Side-chain swaps in a minibinder against a Sphingomonas DUF3617 protein

The target was a DUF3617 domain-containing protein from Sphingomonas.

Target sequence: MRRILLVAAAALPLGGCQSAAEKQAAETGEIHATDVDSAQVTRLMKAAREKTALKPGLWRLQIAIQSAELGDVSPDVRAAQDEAIRKQARDTTACRTEKELKPLDLEQLEKAAGTCRFARYELAGGRIDADITCKKEGAPATHIRAAGTSSPTGFDILLSQQNGLKGQPGYLAFKVQATGKRLGECAAAG

Starting minibinder: MKKKLSIWEEIFAPLTMITLISLVYSGKYKEAREFYEEFKDLFKIFFGEDDPLLKKIEKILKKN

Co-folded model of the target and the binder:
Amino acid sequence: MRRILLVAAAALPLGGCQSAAEKQAAETGEIHATDVDSAQVTRLMKAAREKTALKPGLWRLQIAIQSAELGDVSPDVRAAQDEAIRKQARDTTACRTEKELKPLDLEQLEKAAGTCRFARYELAGGRIDADITCKKEGAPATHIRAAGTSSPTGFDILLSQQNGLKGQPGYLAFKVQATGKRLGECAAAG
Amino acid sequence: MKKKLSIWEEIFAPLTMITLISLVYSGKYKEAREFYEEFKDLFKIFFGEDDPLLKKIEKILKKN
Repeated sequence: MRRILLVAAAALPLGGCQSAAEKQAAETGEIHATDVDSAQVTRLMKAAREKTALKPGLWRLQIAIQSAELGDVSPDVRAAQDEAIRKQARDTTACRTEKELKPLDLEQLEKAAGTCRFARYELAGGRIDADITCKKEGAPATHIRAAGTSSPTGFDILLSQQNGLKGQPGYLAFKVQATGKRLGECAAAG
Repeated sequence: MKKKLSIWEEIFAPLTMITLISLVYSGKYKEAREFYEEFKDLFKIFFGEDDPLLKKIEKILKKN
């Protein structure tokens, strides 16, 4: 779970107390965070939930692969990689409850990518911008950017991931557009 | 993992599979195997245990 997340800058260094950033998130739904860990982001996302939660209903989810840049391989192997990656595109429509719209569990992301630090997490004015670096011992750093729009009825987010550096072993970079749109209420016949 | 995934988990699983595909088809089998072990339950829940691509990847990793 390498996910798009909400972060705020902590104004007060008080452990265990509700921070000014958490109060702002609760009152406005806005998050402005720099250099925070996943636990801090989880608290801010929870505080902002009343203002930012996705509204239950019928949702269309689209995942479009914008680009994938992979390590050097033969043309035949590259074609097989491209075909397999292309099959990861999604376009689904489903009735979703509040539980099925809950925020990402960041502990799952860290199991995937290692310890994550958020250089920035901005959520304001219906815009989201997250800049995340995750590091697992013995592996190149994973850099994740999430940028776009988010509201209770829709989101349109460009997700960029880069493992390592271009020209080095283990390099991987891809960009995916994730679009969710609430289409309305679930079918009354249901 | 649950039978019904959140909308964010439905985004996460395909993206994580792209990483695995990249590792496997680039011949990074040690890294791919470690990565697969971290996420195999997620992949099996989201794609199904009988998913053709997942089975193909499992076969490649077992052989190498």

All structures and binding changes here are computational predictions, not laboratory observations.

Variant 1. E38V was predicted to be beneficial. In the binder's second helix, Glu38 had only grazed target Lys111, whereas Val38 packed against it, suggesting that the lysine's hydrocarbon stem was more useful here than its charge. Binder Phe47 also gained contact with target Arg90. This variant became the working design.

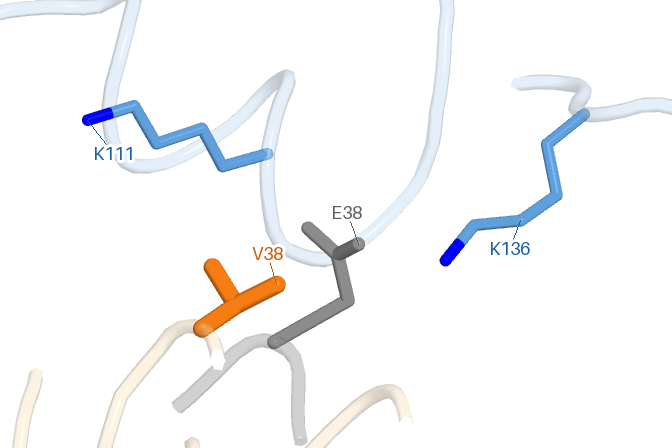
E38V near target Lys111 and Lys136, with the old side chain in gray, the new one in orange and target residues in blue. The close-ups each come from a single predicted structure, whose polar contacts are dashed; a bond that most other predictions lack is treated as absent in the text.

Variant 2. With W8D+S22N, computed binding went down sharply. Trp8, in the binder's first helix, had lain against target Leu54, Pro103, Leu104, Phe155 and Ile157. Asp8 kept only Pro103 and Leu104, adding a hydrogen bond to the latter's backbone. Farther along the helix, Asn22 traded the serine's contact with target Leu172 for packing and a backbone hydrogen bond at Gly170. Replacing a large ring with a charge in a hydrophobic pocket was the likelier cause, though neither swap was tested alone. Both were dropped.

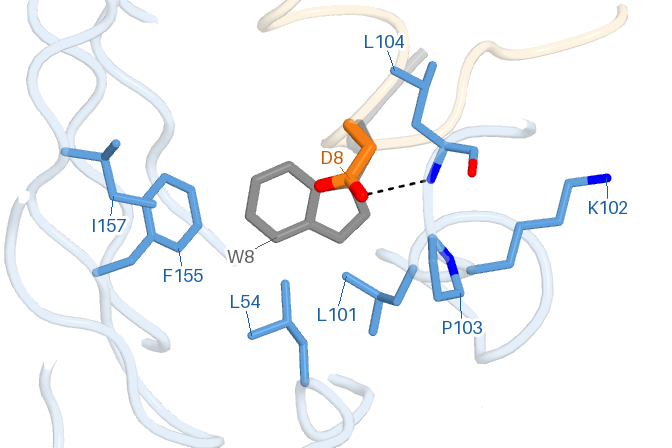
W8D among target Leu54, Pro103, Leu104, Phe155 and Ile157.

Variant 3. S26G was predicted to be neutral. Binder Ser26, in the first helix, had just brushed target Val73 and Gln81, and glycine stayed marginally in touch with Gln81. There was apparently little to lose, and the working design kept its serine.

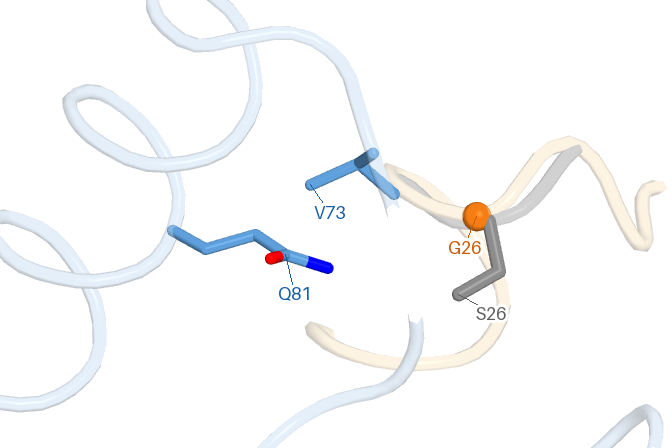
S26G beside target Val73 and Gln81.

Variant 4. L5D+L53W was predicted to weaken binding greatly. Binder loop position 5 made little contact with either side chain. In the third helix, Trp53 kept the leucine's contact with target Ala84, and also packed on Ala80 and hydrogen-bonded to its backbone. However, binder Ser6, Ile7 and Ile21 lost their packing on target Glu100, Trp59 and Ala84, respectively. The bulky ring may have displaced the binder, or Asp5 may have repelled Glu100. The pair was discarded.

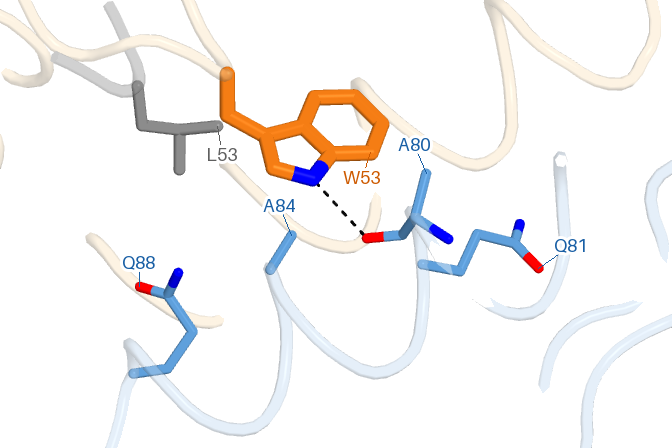
L53W with target Ala80, Gln81, Ala84 and Gln88.

Variant 5. Y25F was predicted to be deleterious. Tyr25, in the binder's first helix, had rested on target Val77, Ala80 and Gln81. Without the hydroxyl, the ring lost Ala80, and binder Phe47 lost target Arg90. The reduced packing plausibly explained the decline, and Tyr25 stayed.

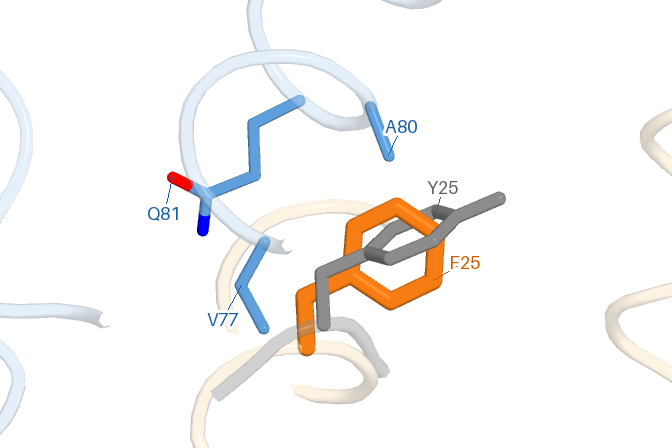
Y25F against target Val77, Ala80 and Gln81.

Variant 6. With L15M+F39L, computed binding went up. In the binder's first helix, Leu15 had touched target strand residues Phe174 and Val176, whereas Met15 touched Phe174 and Leu159. In the second helix, Leu39 kept the phenylalanine's contact with target Ala112 but lost Lys111. Binder Ile11 also lost target Ile63. Flexible methionine may have fitted the hydrophobic strands better, but the contacts did not clearly explain the gain, and neither swap could be credited alone. Both joined E38V in the working design.

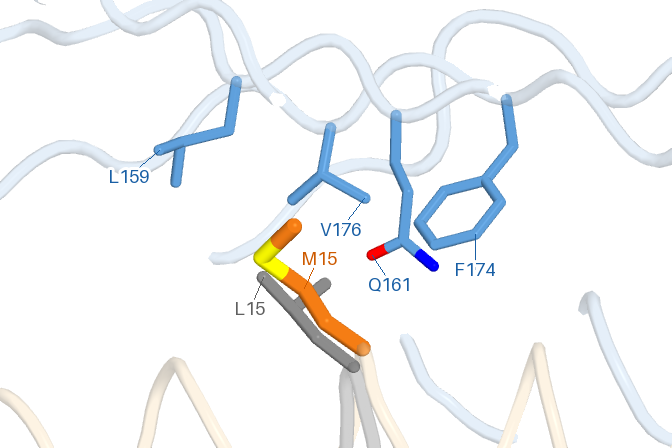
L15M facing target Leu159, Gln161, Phe174 and Val176.

Variant 7. S6T left computed binding essentially unchanged. In the loop before the binder's first helix, threonine lay against target Glu100 just as serine had. Its extra methyl found no new partner, and the swap was not kept.

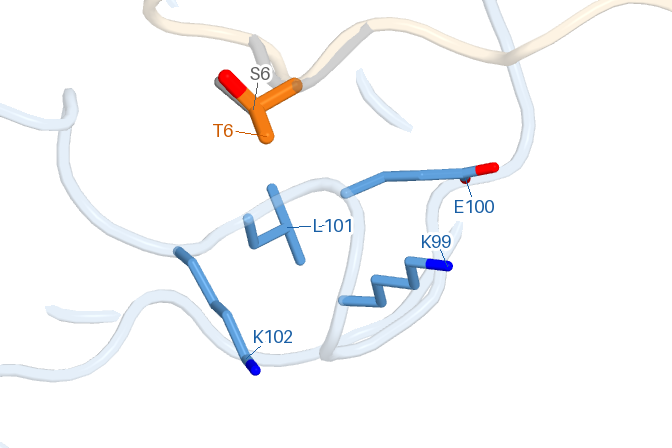
S6T alongside target Lys99, Glu100, Leu101 and Lys102.

Variant 8. W8F was predicted to be harmless. Binder Phe8 retained target Leu54, Pro103 and Leu104 and added Lys102, but no longer reached Phe155 or Ile157. Binder Ser6 gained a hydrogen bond to the Lys102 backbone. Set beside the aspartate variant, this suggested that the pocket needed a hydrophobic group more than tryptophan specifically. Trp8 remained in the working design.

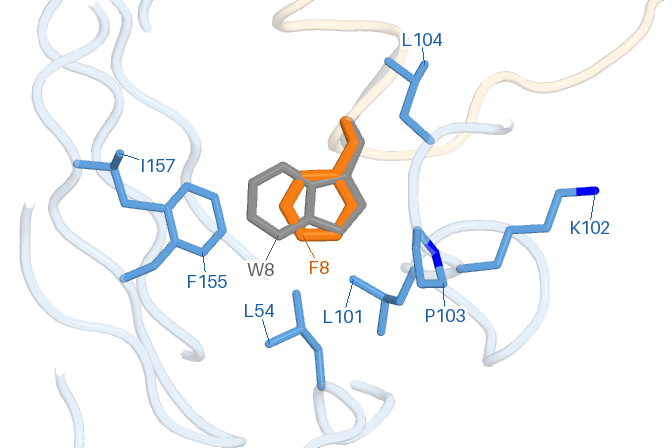
W8F amid target Leu54, Lys102, Pro103, Leu104, Phe155 and Ile157.

Variant 9. I7D was predicted to diminish binding severely. At the start of the binder's first helix, Ile7 had nestled among target Trp59, Leu61, Arg96, Leu101 and Phe155. Asp7 formed a salt bridge with Arg96 and preserved the backbone hydrogen bond to target Glu100, but lost Trp59, Leu61 and Phe155. Neighboring binder Trp8 also came away from target Leu54 and Phe155. The ion pair probably could not repay the lost packing and the cost of burying a carboxylate. The swap was rejected.

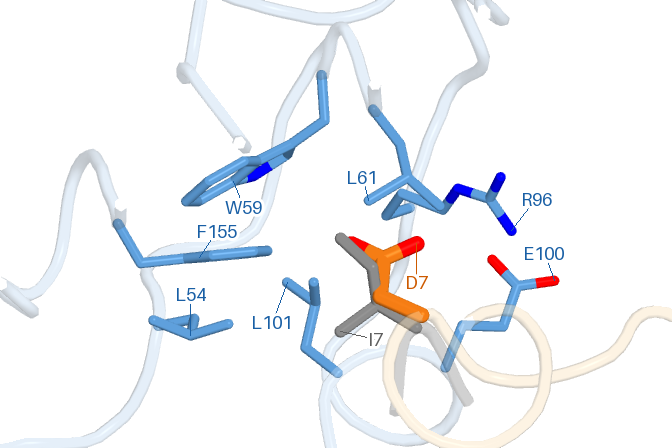
I7D surrounded by target Trp59, Leu61, Arg96, Glu100, Leu101 and Phe155.

Variant 10. S6N+F47Y was predicted to be neutral. Binder Asn6 stayed on target Glu100 and added a hydrogen bond to the Lys102 backbone. In the second helix, Tyr47 hydrogen-bonded to target Gln88 while still packing on it, but gave up Arg90. The new bonds may have done little more than replace bonds to water. Neither swap was carried forward.

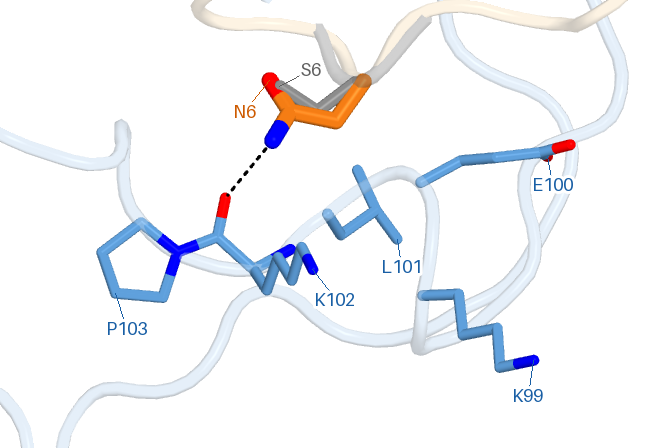
S6N next to target Glu100, Leu101, Lys102 and Pro103.

Variant 11. With I21L+F35Y, computed binding held steady. In the binder's first helix, Leu21 kept the isoleucine's contacts with target Ala84 and Ile85 but lost Gln81 and Gln88. In the second, Tyr35 sat on target Ala112 as phenylalanine had. Preserving the nonpolar partners may have been enough. The working design was unchanged.

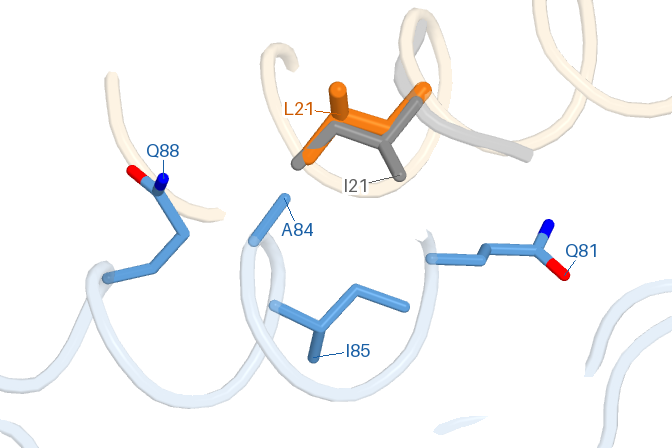
I21L opposite target Gln81, Ala84, Ile85 and Gln88.

Variant 12. Y25F, now on the design carrying Met15 and Leu39, was predicted to be harmless. Here binder Tyr25 packed only on target Ala80 and Gln81, and phenylalanine kept both, while binder Ser26 gained a hydrogen bond to Gln81. The contrast with variant 5 suggested that the hydroxyl's value depended on how the helix was seated. Tyr25 was again retained.

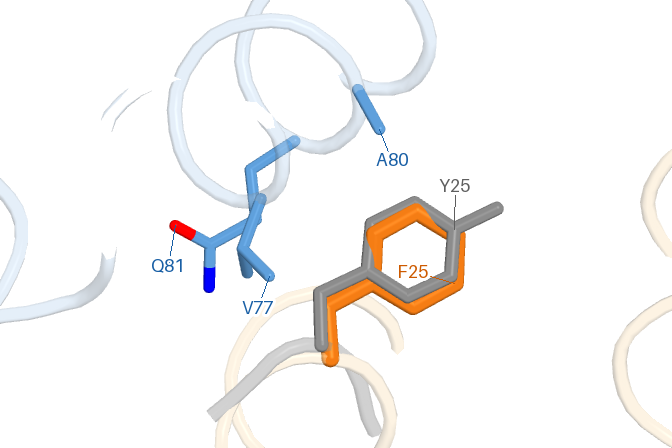
Y25F with target Val77, Ala80 and Gln81.

Variant 13. E10S made little difference to computed binding. Glu10, in the binder's first helix, had formed a salt bridge with target Arg96, whereas serine only skimmed Leu61, Ile63 and Arg96. A new hydrogen bond from the backbone of binder Leu5 to Arg96 may have compensated, or the bridge may have been worth little. The swap was set aside.

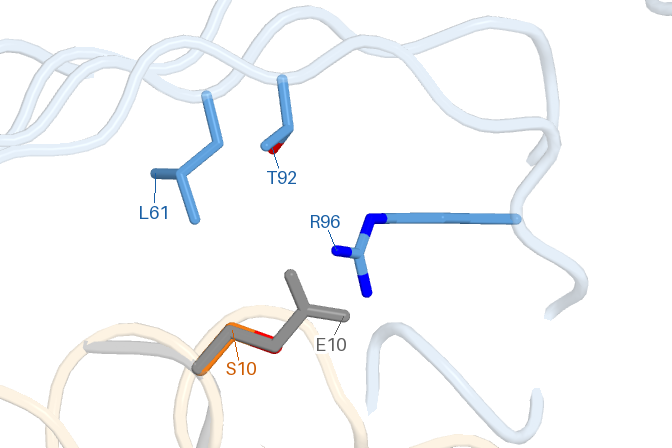
E10S near target Leu61, Thr92 and Arg96.

Variant 14. E31M was predicted to be neutral. In the binder's second helix, Glu31 had scarcely reached the target loop of Gly138, Ala139 and Pro140. Methionine settled against Ala139, but this peripheral contact was presumably too small to matter. Glu31 stayed.

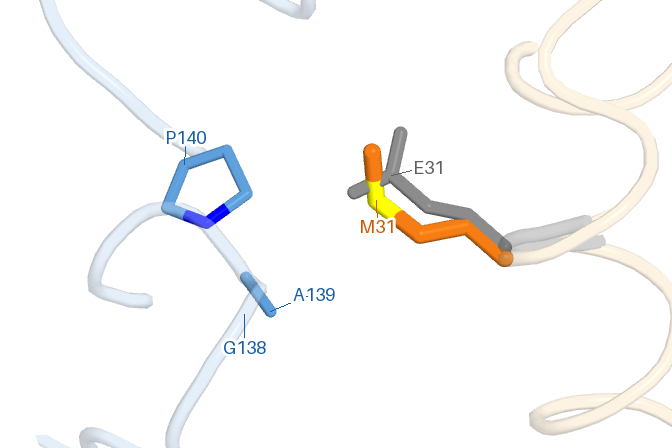
E31M by target Gly138, Ala139 and Pro140.

Variant 15. K4R was predicted neither to strengthen nor to weaken binding. In the binder's opening loop, Arg4 kept the lysine's packing on target Glu100, adding a salt bridge to it and a hydrogen bond to the backbone of target Cys95. Competition from water may have offset these polar gains. The swap was not adopted.

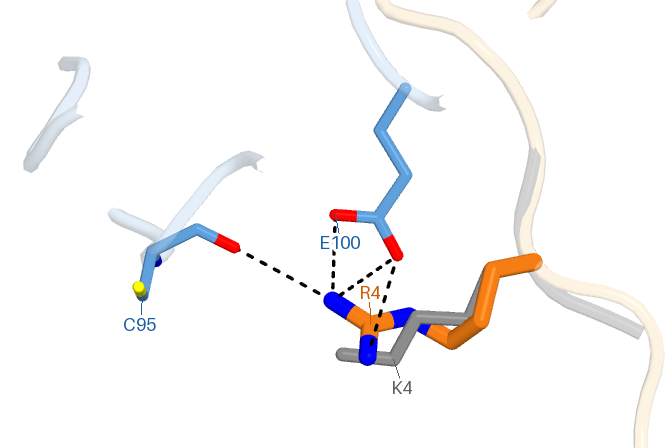
K4R beside target Cys95 and Glu100.

The best design was variant 6, carrying L15M+E38V+F39L. It was predicted to bind far better than the starting minibinder, and its interface was modelled with confidence.

Final sequence: MKKKLSIWEEIFAPMTMITLISLVYSGKYKEAREFYEVLKDLFKIFFGEDDPLLKKIEKILKKN

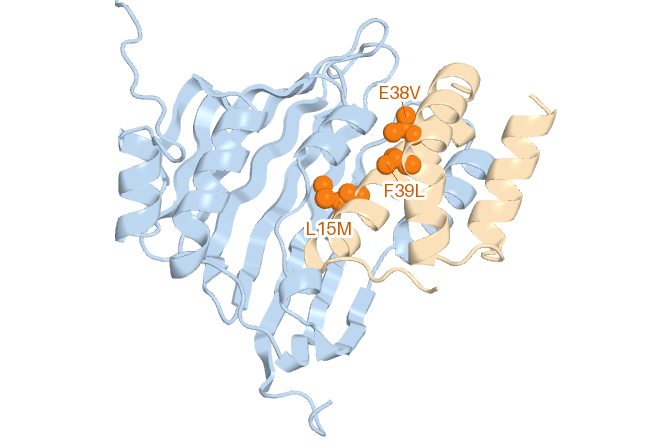
The final complex, with the target in pale blue, the binder in pale orange and the side chains changed by L15M+E38V+F39L as orange spheres.

The predictions favored a binder whose first helix laid a hydrophobic face across the target. Binder Ile7, Trp8 and Ile11 filled the region around target Leu61 and Phe155, Met15 and Ile18 covered target Phe174, and Ile21 and Tyr25 followed the target helix around Gln81. Position 7 appeared to need a nonpolar side chain, position 8 accepted tryptophan or phenylalanine, and tyrosine was the safer choice at 25. In the second helix, valine was favored over glutamate at 38, against target Lys111, while Leu39 was supported only in combination with Met15.

The predictions argued against aspartate at binder position 7 and probably at 8, and against combining Asp5 with a bulky Trp53. Extra hydrogen bonds and salt bridges at the rim brought no computed gain, so well-fitted nonpolar packing looked like the better route to binding this target.